# Mutating a minibinder against an organic solvent tolerance-like protein

The target is an organic solvent tolerance-like N-terminal domain-containing protein from Alphaproteobacteria.

Target sequence: MKNLLIIFFVLFLSSLSSDDYKIDIHGKIVNSLKHKYSNNSYYSILKLDGTFTDNFSNYGNFNALVSLEIDNSELKQHFFSAELTYQDGSIFYGQGSRTSREFEQGIGKLLITSANKRLTELVGVKCVYAINFFRSTSFTLTKCKITNSQKEALSNISSNKE

Starting binder: SLERFLESMSRRELKKFARDLQQFVIRYGSADHLDPLGEFAEKFSEIQRKYGDDDDDDEDDDDDRAFRRELRELILEFVRDLEEEQRALN

Folding the sequences together gives this model.
């Protein structure tokens, strides 16, 4: 019964095409500082490192520093700063947060705050992401609405034009 | 109808449906669905904080009914917003 409605949503949304910017990020918690203040509550700083690919055939390294609070086993606050380094050495920086209650999965937002080279076209872009953890490994799908000028920048990152 | 379907759901079932819907929309939706998704996620978190995280399918009480009503209304609003965005794309 409940699966039937989900099937209708799949069919409804399956007609959609996404030409927007899509980034697949695979990360790992490589360092964690935790300050427990009750049985199931703590503040934590996490360092994540990993890799990404996107829908313009780009690839590179991801890293982030995350501050968060778990209160009674639930994610209460979450803020991060991330860096994506592309195959040609171009970089963008972003900041954001999650709106979920669970740590292991959720929906969050990202704002691209600075960048260099052709990626400067992306400064100010707002994205939405979905993150899921398996143990210490994270799987993040990020989507951003971008302009044609931004698509051109992303398609030509490796052009070696400076 | 979607409203009648959602009315049959417990608190736990509605929470799962909302989470699955978010994952589906981010994965298969277009960028025009991102703003509605972001707002839905924020409001969903607010409802959960307002009534606490009780996944128990407890007996019918005022907080349980209020939680289910607010979450159903939020889901219906979200689906309506998605349908409106889809029609603008077509």
């Amino acid at each position: 019964m409940k699966n039937l409605l989900i099937i209708f949503f799949v069919l409804f949304l399956s007609s959609l095409s996404s030409d927007d910017y899509k980034i697949d990020i695979h990360g790992k918690i490589v360092n964690s500082l935790k300050h427990k203040y009750s049985n199931n509550s703590y503040y934590s700083i996490l360092k994540l490192d990993g890799t990404f690919t996107d829908n313009f055939s780009n690839y590179g390294n991801f890293n982030a520093l995350v501050s968060l609070e778990i209160d009674n086993s639930e994610l209460k606050q979450h803020f991060f700063s991330a860096e994506l380094t592309y195959q040609d050495g171009s970089i963008f920086y972003g900041q954001g947060s999650r709106t979920s209650r669970e740590f292991e999965q959720g929906i969050g937002k990202l704002l691209i705050t600075s960048a260099n080279k052709r990626l400067t076209e992306l400064v100010g872009v707002k994205c939405v992401y979905a993150i899921n953890f398996f143990r210490s490994t994270s799987f993040t799908l990020t989507k951003c609405k971008i302009t044609n000028s931004q698509k051109e920048a992303l398609s030509n990152i490796s052009s070696n034009k400076e | 109808s979607l409203e009648r379907f959602l009315e049959s759901m417990s608190r736990r079932e509605l929470k799962k449906f909302a989470r699955d819907l978010q994952q589906f929309v981010i994965r298969y939706g277009s960028a025009d669905h991102l703003d509605p998704l972001g707002e839905f996620a924020e409001k969903f978190s607010e409802i959960q904080r307002k009534y606490g995280d009780d996944d128990d399918d407890d007996e019918d009480d005022d907080d349980d009914r209020a939680f289910r009503r607010e979450l159903r209304e939020l889901i219906l609003e979200f689906v309506r917003d998605l349908e409106e965005e889809q029609r603008a794309l077509n």

All structures and binding effects described here come from computational prediction, and none was measured.

## Phenylalanine 17 to proline

Changing phenylalanine 17 to proline weakened the modelled interaction, so the starting design remained the incumbent. Phe17, in the binder's second helix, had only grazed the target's Ile6, yet the mutant could not be placed reliably on the target. Proline lacks the backbone NH that a helix needs for hydrogen bonding, so a distorted helix probably mattered more than the lost contact.

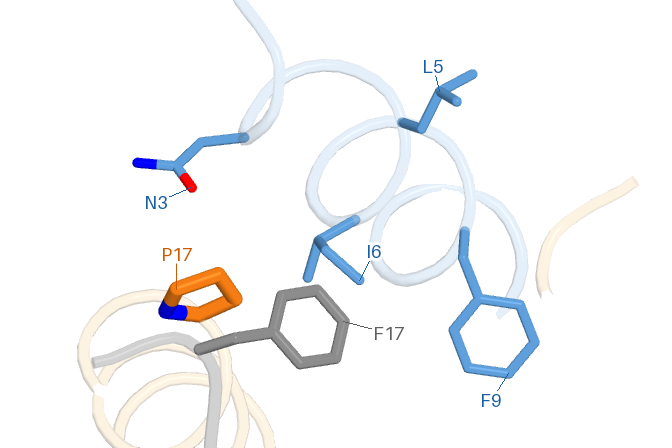
Phenylalanine 17 to proline, with the old side chain in gray, the new one in orange, and the target's Asn3, Leu5, Ile6 and Phe9 in blue. Each close-up shows one of several predicted models, with close polar atoms joined by dashes; the discussion ignores those that don't recur across predictions.

## Isoleucine 26 to lysine

The mutant with isoleucine 26 changed to lysine ranked worse. From the second helix, Ile26 had rested against the target's strand residues Val128, Tyr129 and Ala130, while its backbone hydrogen-bonded to Lys143. With lysine, no dependable binding position emerged. A charge is costly to bury, and this largely nonpolar patch likely could not compensate for it.

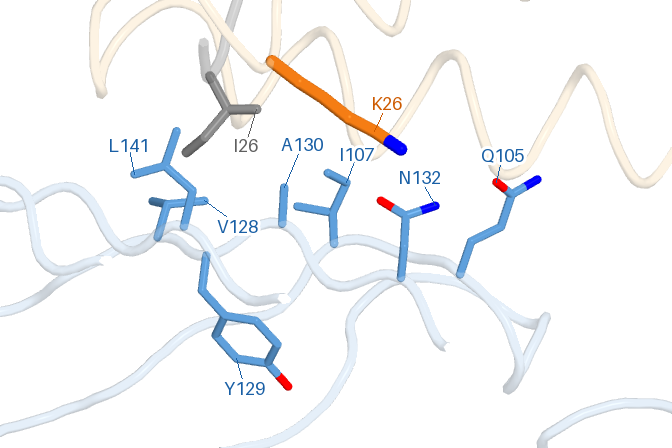
Isoleucine 26 to lysine, near the target's Val128, Tyr129, Ala130 and Leu141.

## Leucine 21 to glutamine, glutamine 23 to aspartate, tyrosine 28 to glutamate, glutamate 42 to lysine

Together, these four mutations made the modelled interaction far weaker. In the second helix, Leu21 had made no consistent target contact, and Gln23 and Tyr28 only marginal ones. Glu42, in the third helix, had touched the target's Thr99 and formed a salt bridge with Lys109.

The mutant's placement was uncertain. Reversing the charge beside the target's Lys109 may have hurt, as may making the second helix more polar, but the effects could not be separated.

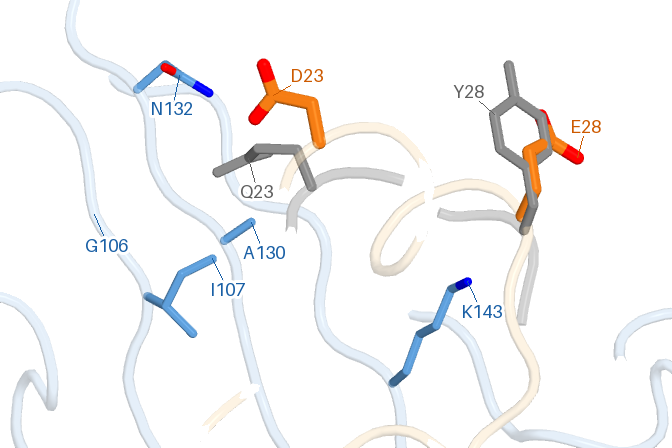
Tyrosine 28 to glutamate and glutamine 23 to aspartate, with the target's Ile107, Ala130, Asn132 and Lys143.

## Aspartate 53 to valine

With aspartate 53 changed to valine, the design ranked far better and became the incumbent. Asp53, in a binder loop, had lain against the target's Arg101 but also close to the negatively charged Glu74. Valine removed that pairing of like charges, and its backbone hydrogen-bonded to Arg101.

Relief of repulsion plausibly contributed, along with the new bond. The gain came even though the binder's Lys15 now approached the likewise positive Arg101, and its Phe5 lost the target's Met1.

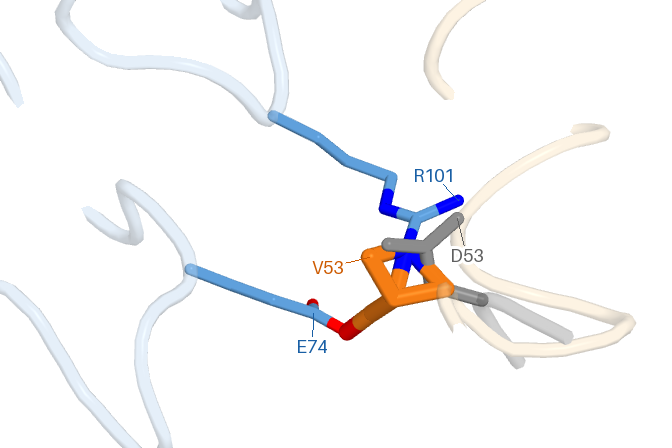
Aspartate 53 to valine, beside the target's Glu74 and Arg101.

## Glycine 29 to phenylalanine

The modelled interaction became far weaker when glycine 29 was changed to phenylalanine. Gly29, in the loop after the second helix, had made a backbone hydrogen bond to the target's Lys143. Phe29 lost that bond and leaned on the target's Leu13 as the binder shifted.

The binder's Ile26 slid from Val128 and Tyr129 toward Gly106 and Ile107 on the target. In this setting, the ring seemed to gain its contact at the expense of established ones.

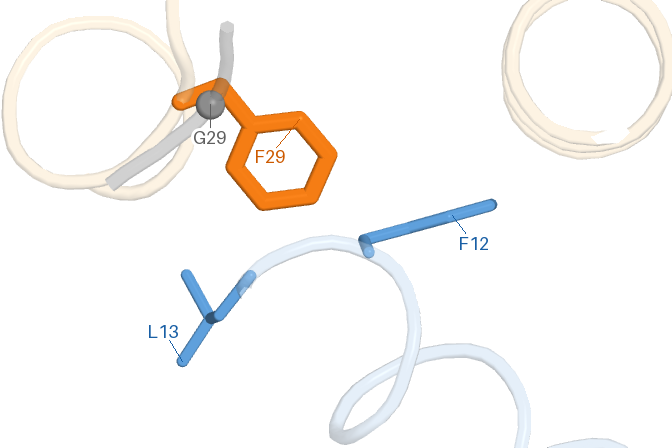
Glycine 29 to phenylalanine near the target's Phe12 and Leu13, with the old binder laid onto the new pose.

## Serine 30 to proline

Serine 30 to proline strengthened the modelled interaction and joined Val53 in the incumbent. Ser30 had brushed the target's Leu16, Ser17 and Asp20, whereas Pro30 settled against Ser15 in the target's N-terminal helix. Proline restricts backbone motion, which can be useful in a loop, and here it may have steadied a shape that suited the target.

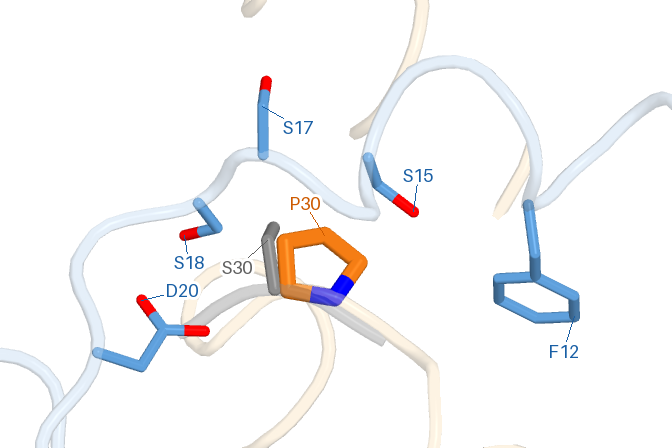
Serine 30 to proline, with the target's Phe12, Ser15, Ser17 and Asp20.

## Isoleucine 26 to leucine, alanine 31 to serine, histidine 33 to leucine, glutamine 48 to phenylalanine

This combination ranked far worse than the incumbent. Leu26 kept most of isoleucine's contacts but lost the target's Leu141. In the loop, Ser31 still touched the target's Asp20 and Lys145, without the backbone hydrogen bond that alanine had made to Asp20.

Leu33 gained a faint contact with the target's Leu11, and Phe48, in the third helix, met Arg101 more fully than glutamine had. Those additions may have been worth less than the losses, though no single mutation could be blamed.

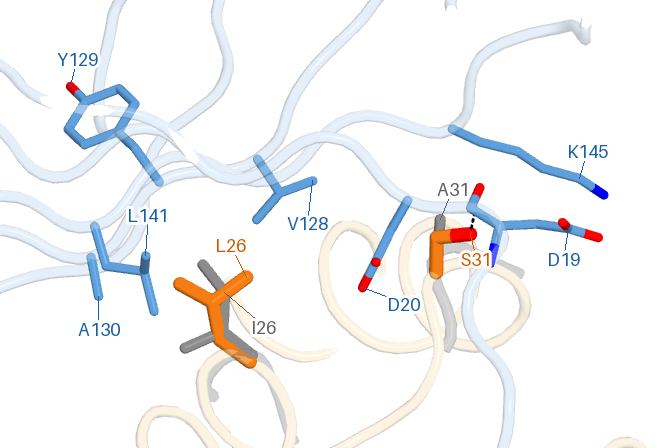
Isoleucine 26 to leucine and alanine 31 to serine, near the target's Asp20, Val128, Leu141 and Lys145.

## Glycine 29 to phenylalanine, beside proline 30

Glycine 29 to phenylalanine, now made next to Pro30, gave a weaker modelled interaction than the incumbent's. This time the backbone bond to the target's Lys143 survived, and the ring lay against Leu11 and Ser15. However, the binder's Leu37 lost the target's Val128. The neighbouring proline may have helped the loop hold its place, but the contacts did not clearly explain the net loss.

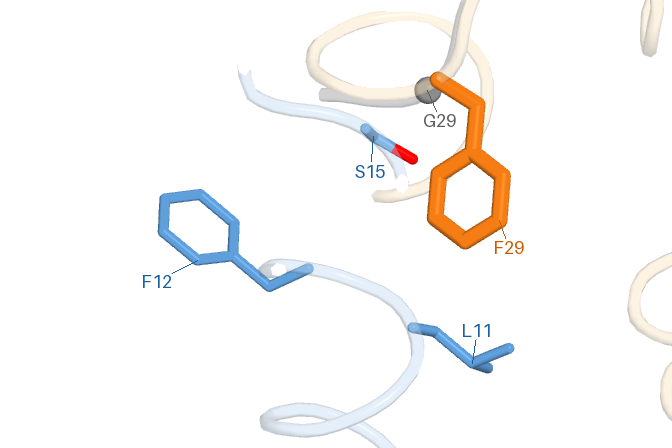
Glycine 29 to phenylalanine, beside the target's Leu11, Phe12 and Ser15.

## Glycine 29 to phenylalanine, glycine 38 to valine, serine 45 to alanine, glutamine 86 to alanine

The mutant carrying these four changes ranked better, and all four were carried forward. The binder shifted, and Phe29 met the target's Ile7 and Leu11 while keeping its backbone bond to Lys143. In the third helix, Val38 reached the target's Lys109 and Val128, where glycine had only skimmed Lys109. Ala45 gave up serine's hydrogen bond to the target's Thr99 backbone and sat against Ser100. Position 86, in the fourth helix, remained peripheral.

Elsewhere, the binder's Gln23 gained a hydrogen bond to the target's Asn132, and Glu42 lost its salt bridge with Lys109. Since Phe29 alone had ranked worse, the gain presumably depended on its companions. Val38 filling space over the target's strands is one possibility, but it was never tested alone.

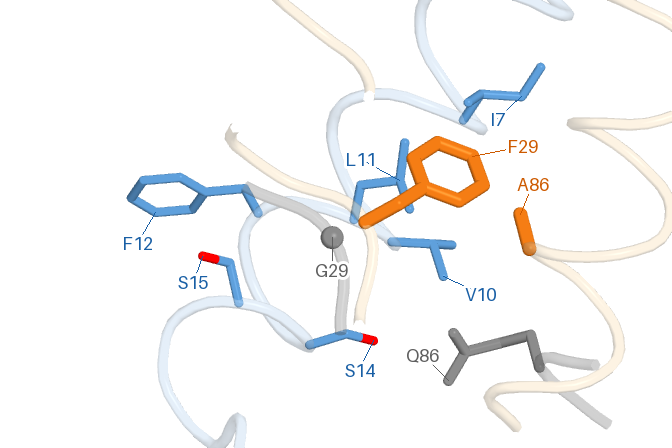
Glycine 29 to phenylalanine and glutamine 86 to alanine, near the target's Ile7, Val10, Leu11 and Ser15.

## Arginine 19 to methionine, phenylalanine 24 to valine, alanine 45 to arginine, leucine 82 to phenylalanine

These mutations left the modelled interaction weaker. In the second helix, Met19 could not keep arginine's salt bridge with the target's Glu102, and the smaller Val24 lost phenylalanine's contacts with Phe8 and Leu11. Phe82, in the fourth helix, did reach the target's Leu11.

Arg45 formed a salt bridge with the target's Glu74 and a hydrogen bond to the Thr99 backbone. Meanwhile, the binder's Arg49 lost its bonds to the backbone of the target's Leu75, Thr99 and Ser100, suggesting that the two arginines competed for one site.

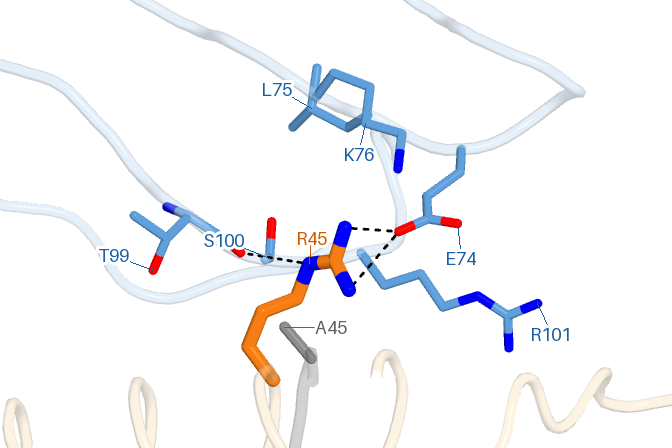
Alanine 45 to arginine, among the target's Glu74, Thr99, Ser100 and Arg101.

## Serine 8 to arginine

Serine 8 to arginine ranked about level with the incumbent and was not kept. Neither side chain at this first-helix position made a lasting target contact, which probably explains why the added charge mattered so little.

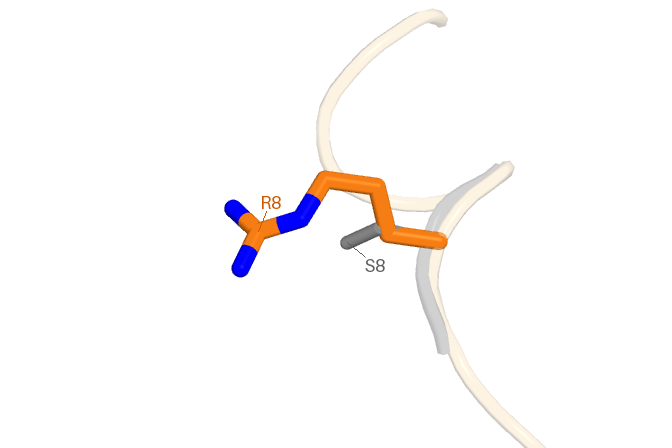
Serine 8 to arginine, with no target residue near enough to be drawn.

## Glutamine 22 to tyrosine, arginine 27 to tyrosine, phenylalanine 29 to tryptophan, valine 53 to glutamine

A far weaker modelled interaction followed these four mutations. Gln22 had hydrogen-bonded to the target's Gln105 and touched Ile107, Arg27 and Phe29 had both made backbone bonds to Lys143, and Val53 had rested on Arg101. The mutant had no trustworthy placement. Bulky rings may have crowded the second helix and its loop, but no new contacts were available to support that reading.

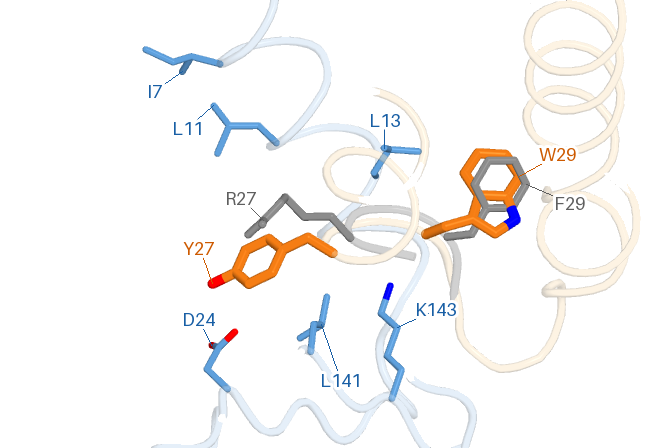
Phenylalanine 29 to tryptophan and arginine 27 to tyrosine, with the target's Ile7, Leu11, Leu141 and Lys143.

## Alanine 88 to arginine

The modelled interaction was essentially unchanged by alanine 88 to arginine, and the incumbent stayed. Near the end of the fourth helix, neither residue engaged the target consistently, so the charge apparently had little to act on.

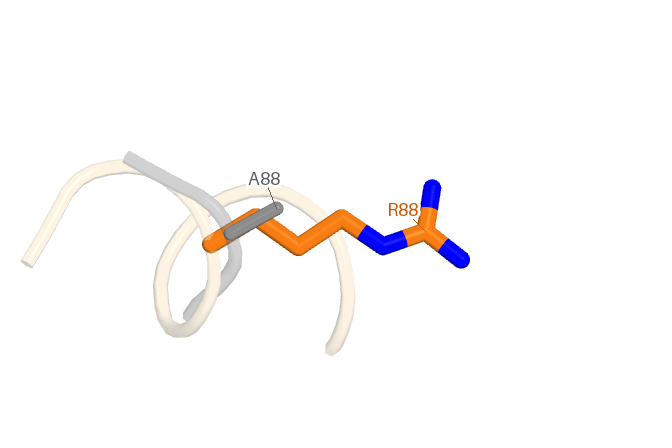
Alanine 88 to arginine, with no target residue within drawing range.

## Arginine 19 to lysine, isoleucine 26 to leucine, alanine 31 to glutamate, glutamate 83 to asparagine

This mutant ranked far worse. Lys19 preserved the salt bridge with the target's Glu102, and Leu26 retained isoleucine's contacts, although the binder shifted overall.

Glu31 brought a negative charge up to the target's Asp20 and lost alanine's backbone bond to it, along with contacts to Lys143 and Cys144. In the fourth helix, Asn83 lost glutamate's hydrogen bond to the target's Asn3 and its contact with Ile7. These two looked the likelier causes, though neither was isolated.

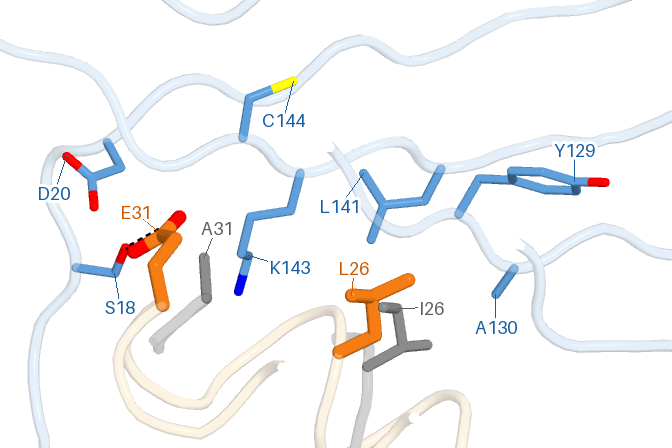
Isoleucine 26 to leucine and alanine 31 to glutamate, near the target's Asp20, Ala130, Leu141 and Lys143.

## Arginine 27 to phenylalanine, proline 30 to alanine, arginine 49 to tyrosine, valine 53 to isoleucine

With this set, the modelled interaction got far weaker. The binder shifted, with Phe27 keeping its backbone bond to the target's Lys143 and adding contact with Leu141. Ala30 lost proline's light contacts, and Ile53 left the target's Arg101, only skimming Glu74.

Tyr49, in the third helix, made none of arginine's hydrogen bonds to the backbone of the target's Leu75, Thr99 and Ser100. Arginine's branched tip can donate to several carbonyls at once, which tyrosine cannot match, so this loss plausibly contributed.

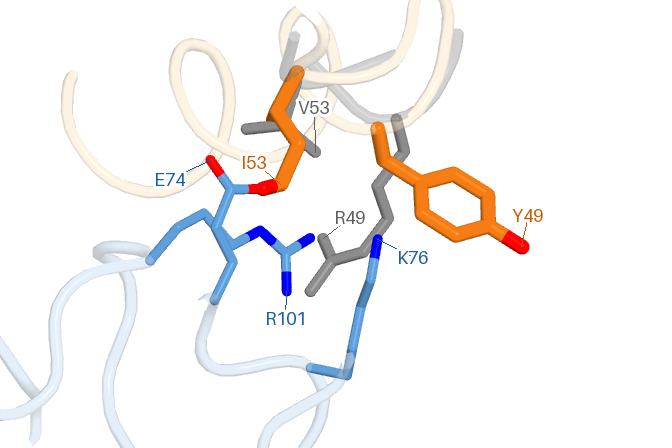
Arginine 49 to tyrosine and valine 53 to isoleucine near the target's Glu74, Lys76 and Arg101, with the old binder laid onto the new pose.

## Glutamine 23 to phenylalanine

Glutamine 23 to phenylalanine left the ranking about where it was and was not adopted. The ring replaced a hydrogen bond to the target's Asn132 with contacts across Ala130, Asn132 and Phe139. The binder's Lys15 also gained a salt bridge with the target's Glu102, while Val53 lost Arg101. The gains and losses appeared to cancel.

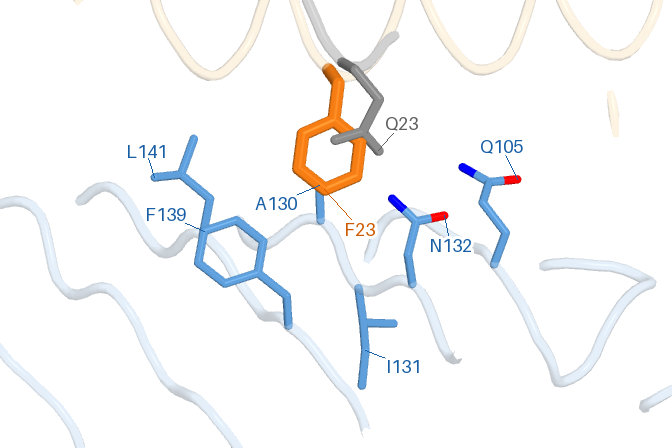
Glutamine 23 to phenylalanine, beside the target's Ala130, Asn132 and Phe139.

## The final design

The best design carried Phe29, Pro30, Val38, Ala45, Val53 and Ala86. It ranked far better than the start, and its interface was predicted with confidence.

Final binder: SLERFLESMSRRELKKFARDLQQFVIRYFPADHLDPLVEFAEKFAEIQRKYGVDDDDDEDDDDDRAFRRELRELILEFVRDLEEEARALN

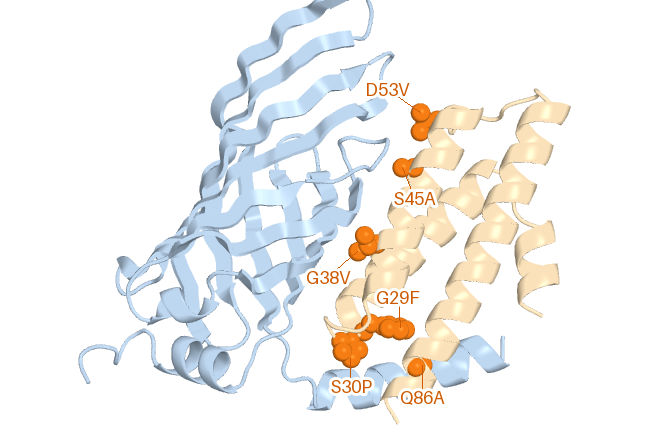
The final complex, with the target in pale blue, the binder in pale orange, and side chains that differ from the start as orange spheres.

## What this target wants from a binder

The predictions favored nonpolar side chains over the target's strands: Ile26 against Val128, Ala130 and Leu141, with Leu34, Leu37, Val38 and Ala41 covering Val128 and Ile107. The binder's Phe24 and Phe29 met the target's hydrophobic N-terminal helix, although Phe29 was favored only alongside other mutations.

In the binder's loop, the models favored proline at 30 and retained a small alanine at 31, preserving backbone bonds from positions 26, 27 and 29 to the target's Lys143 and from 31 to Asp20. Polar partners completed the interface: the binder's Arg19 with Glu102, Gln22 with Gln105, Asp32 with Lys145, Glu83 with Asn3, and Arg49 with the backbone of Leu75, Thr99 and Ser100. Position 53 did far better as valine than as aspartate near the target's Glu74. Position 23 accepted glutamine or phenylalanine, and arginine at 8 or 88 made little difference.

The predictions argued against proline at 17, lysine at 26, and phenylalanine at 29 as a lone change. More tentatively, because the evidence came from combined mutations, they also disfavored a negative charge at 31, a smaller residue at 24, and replacing or crowding Arg49.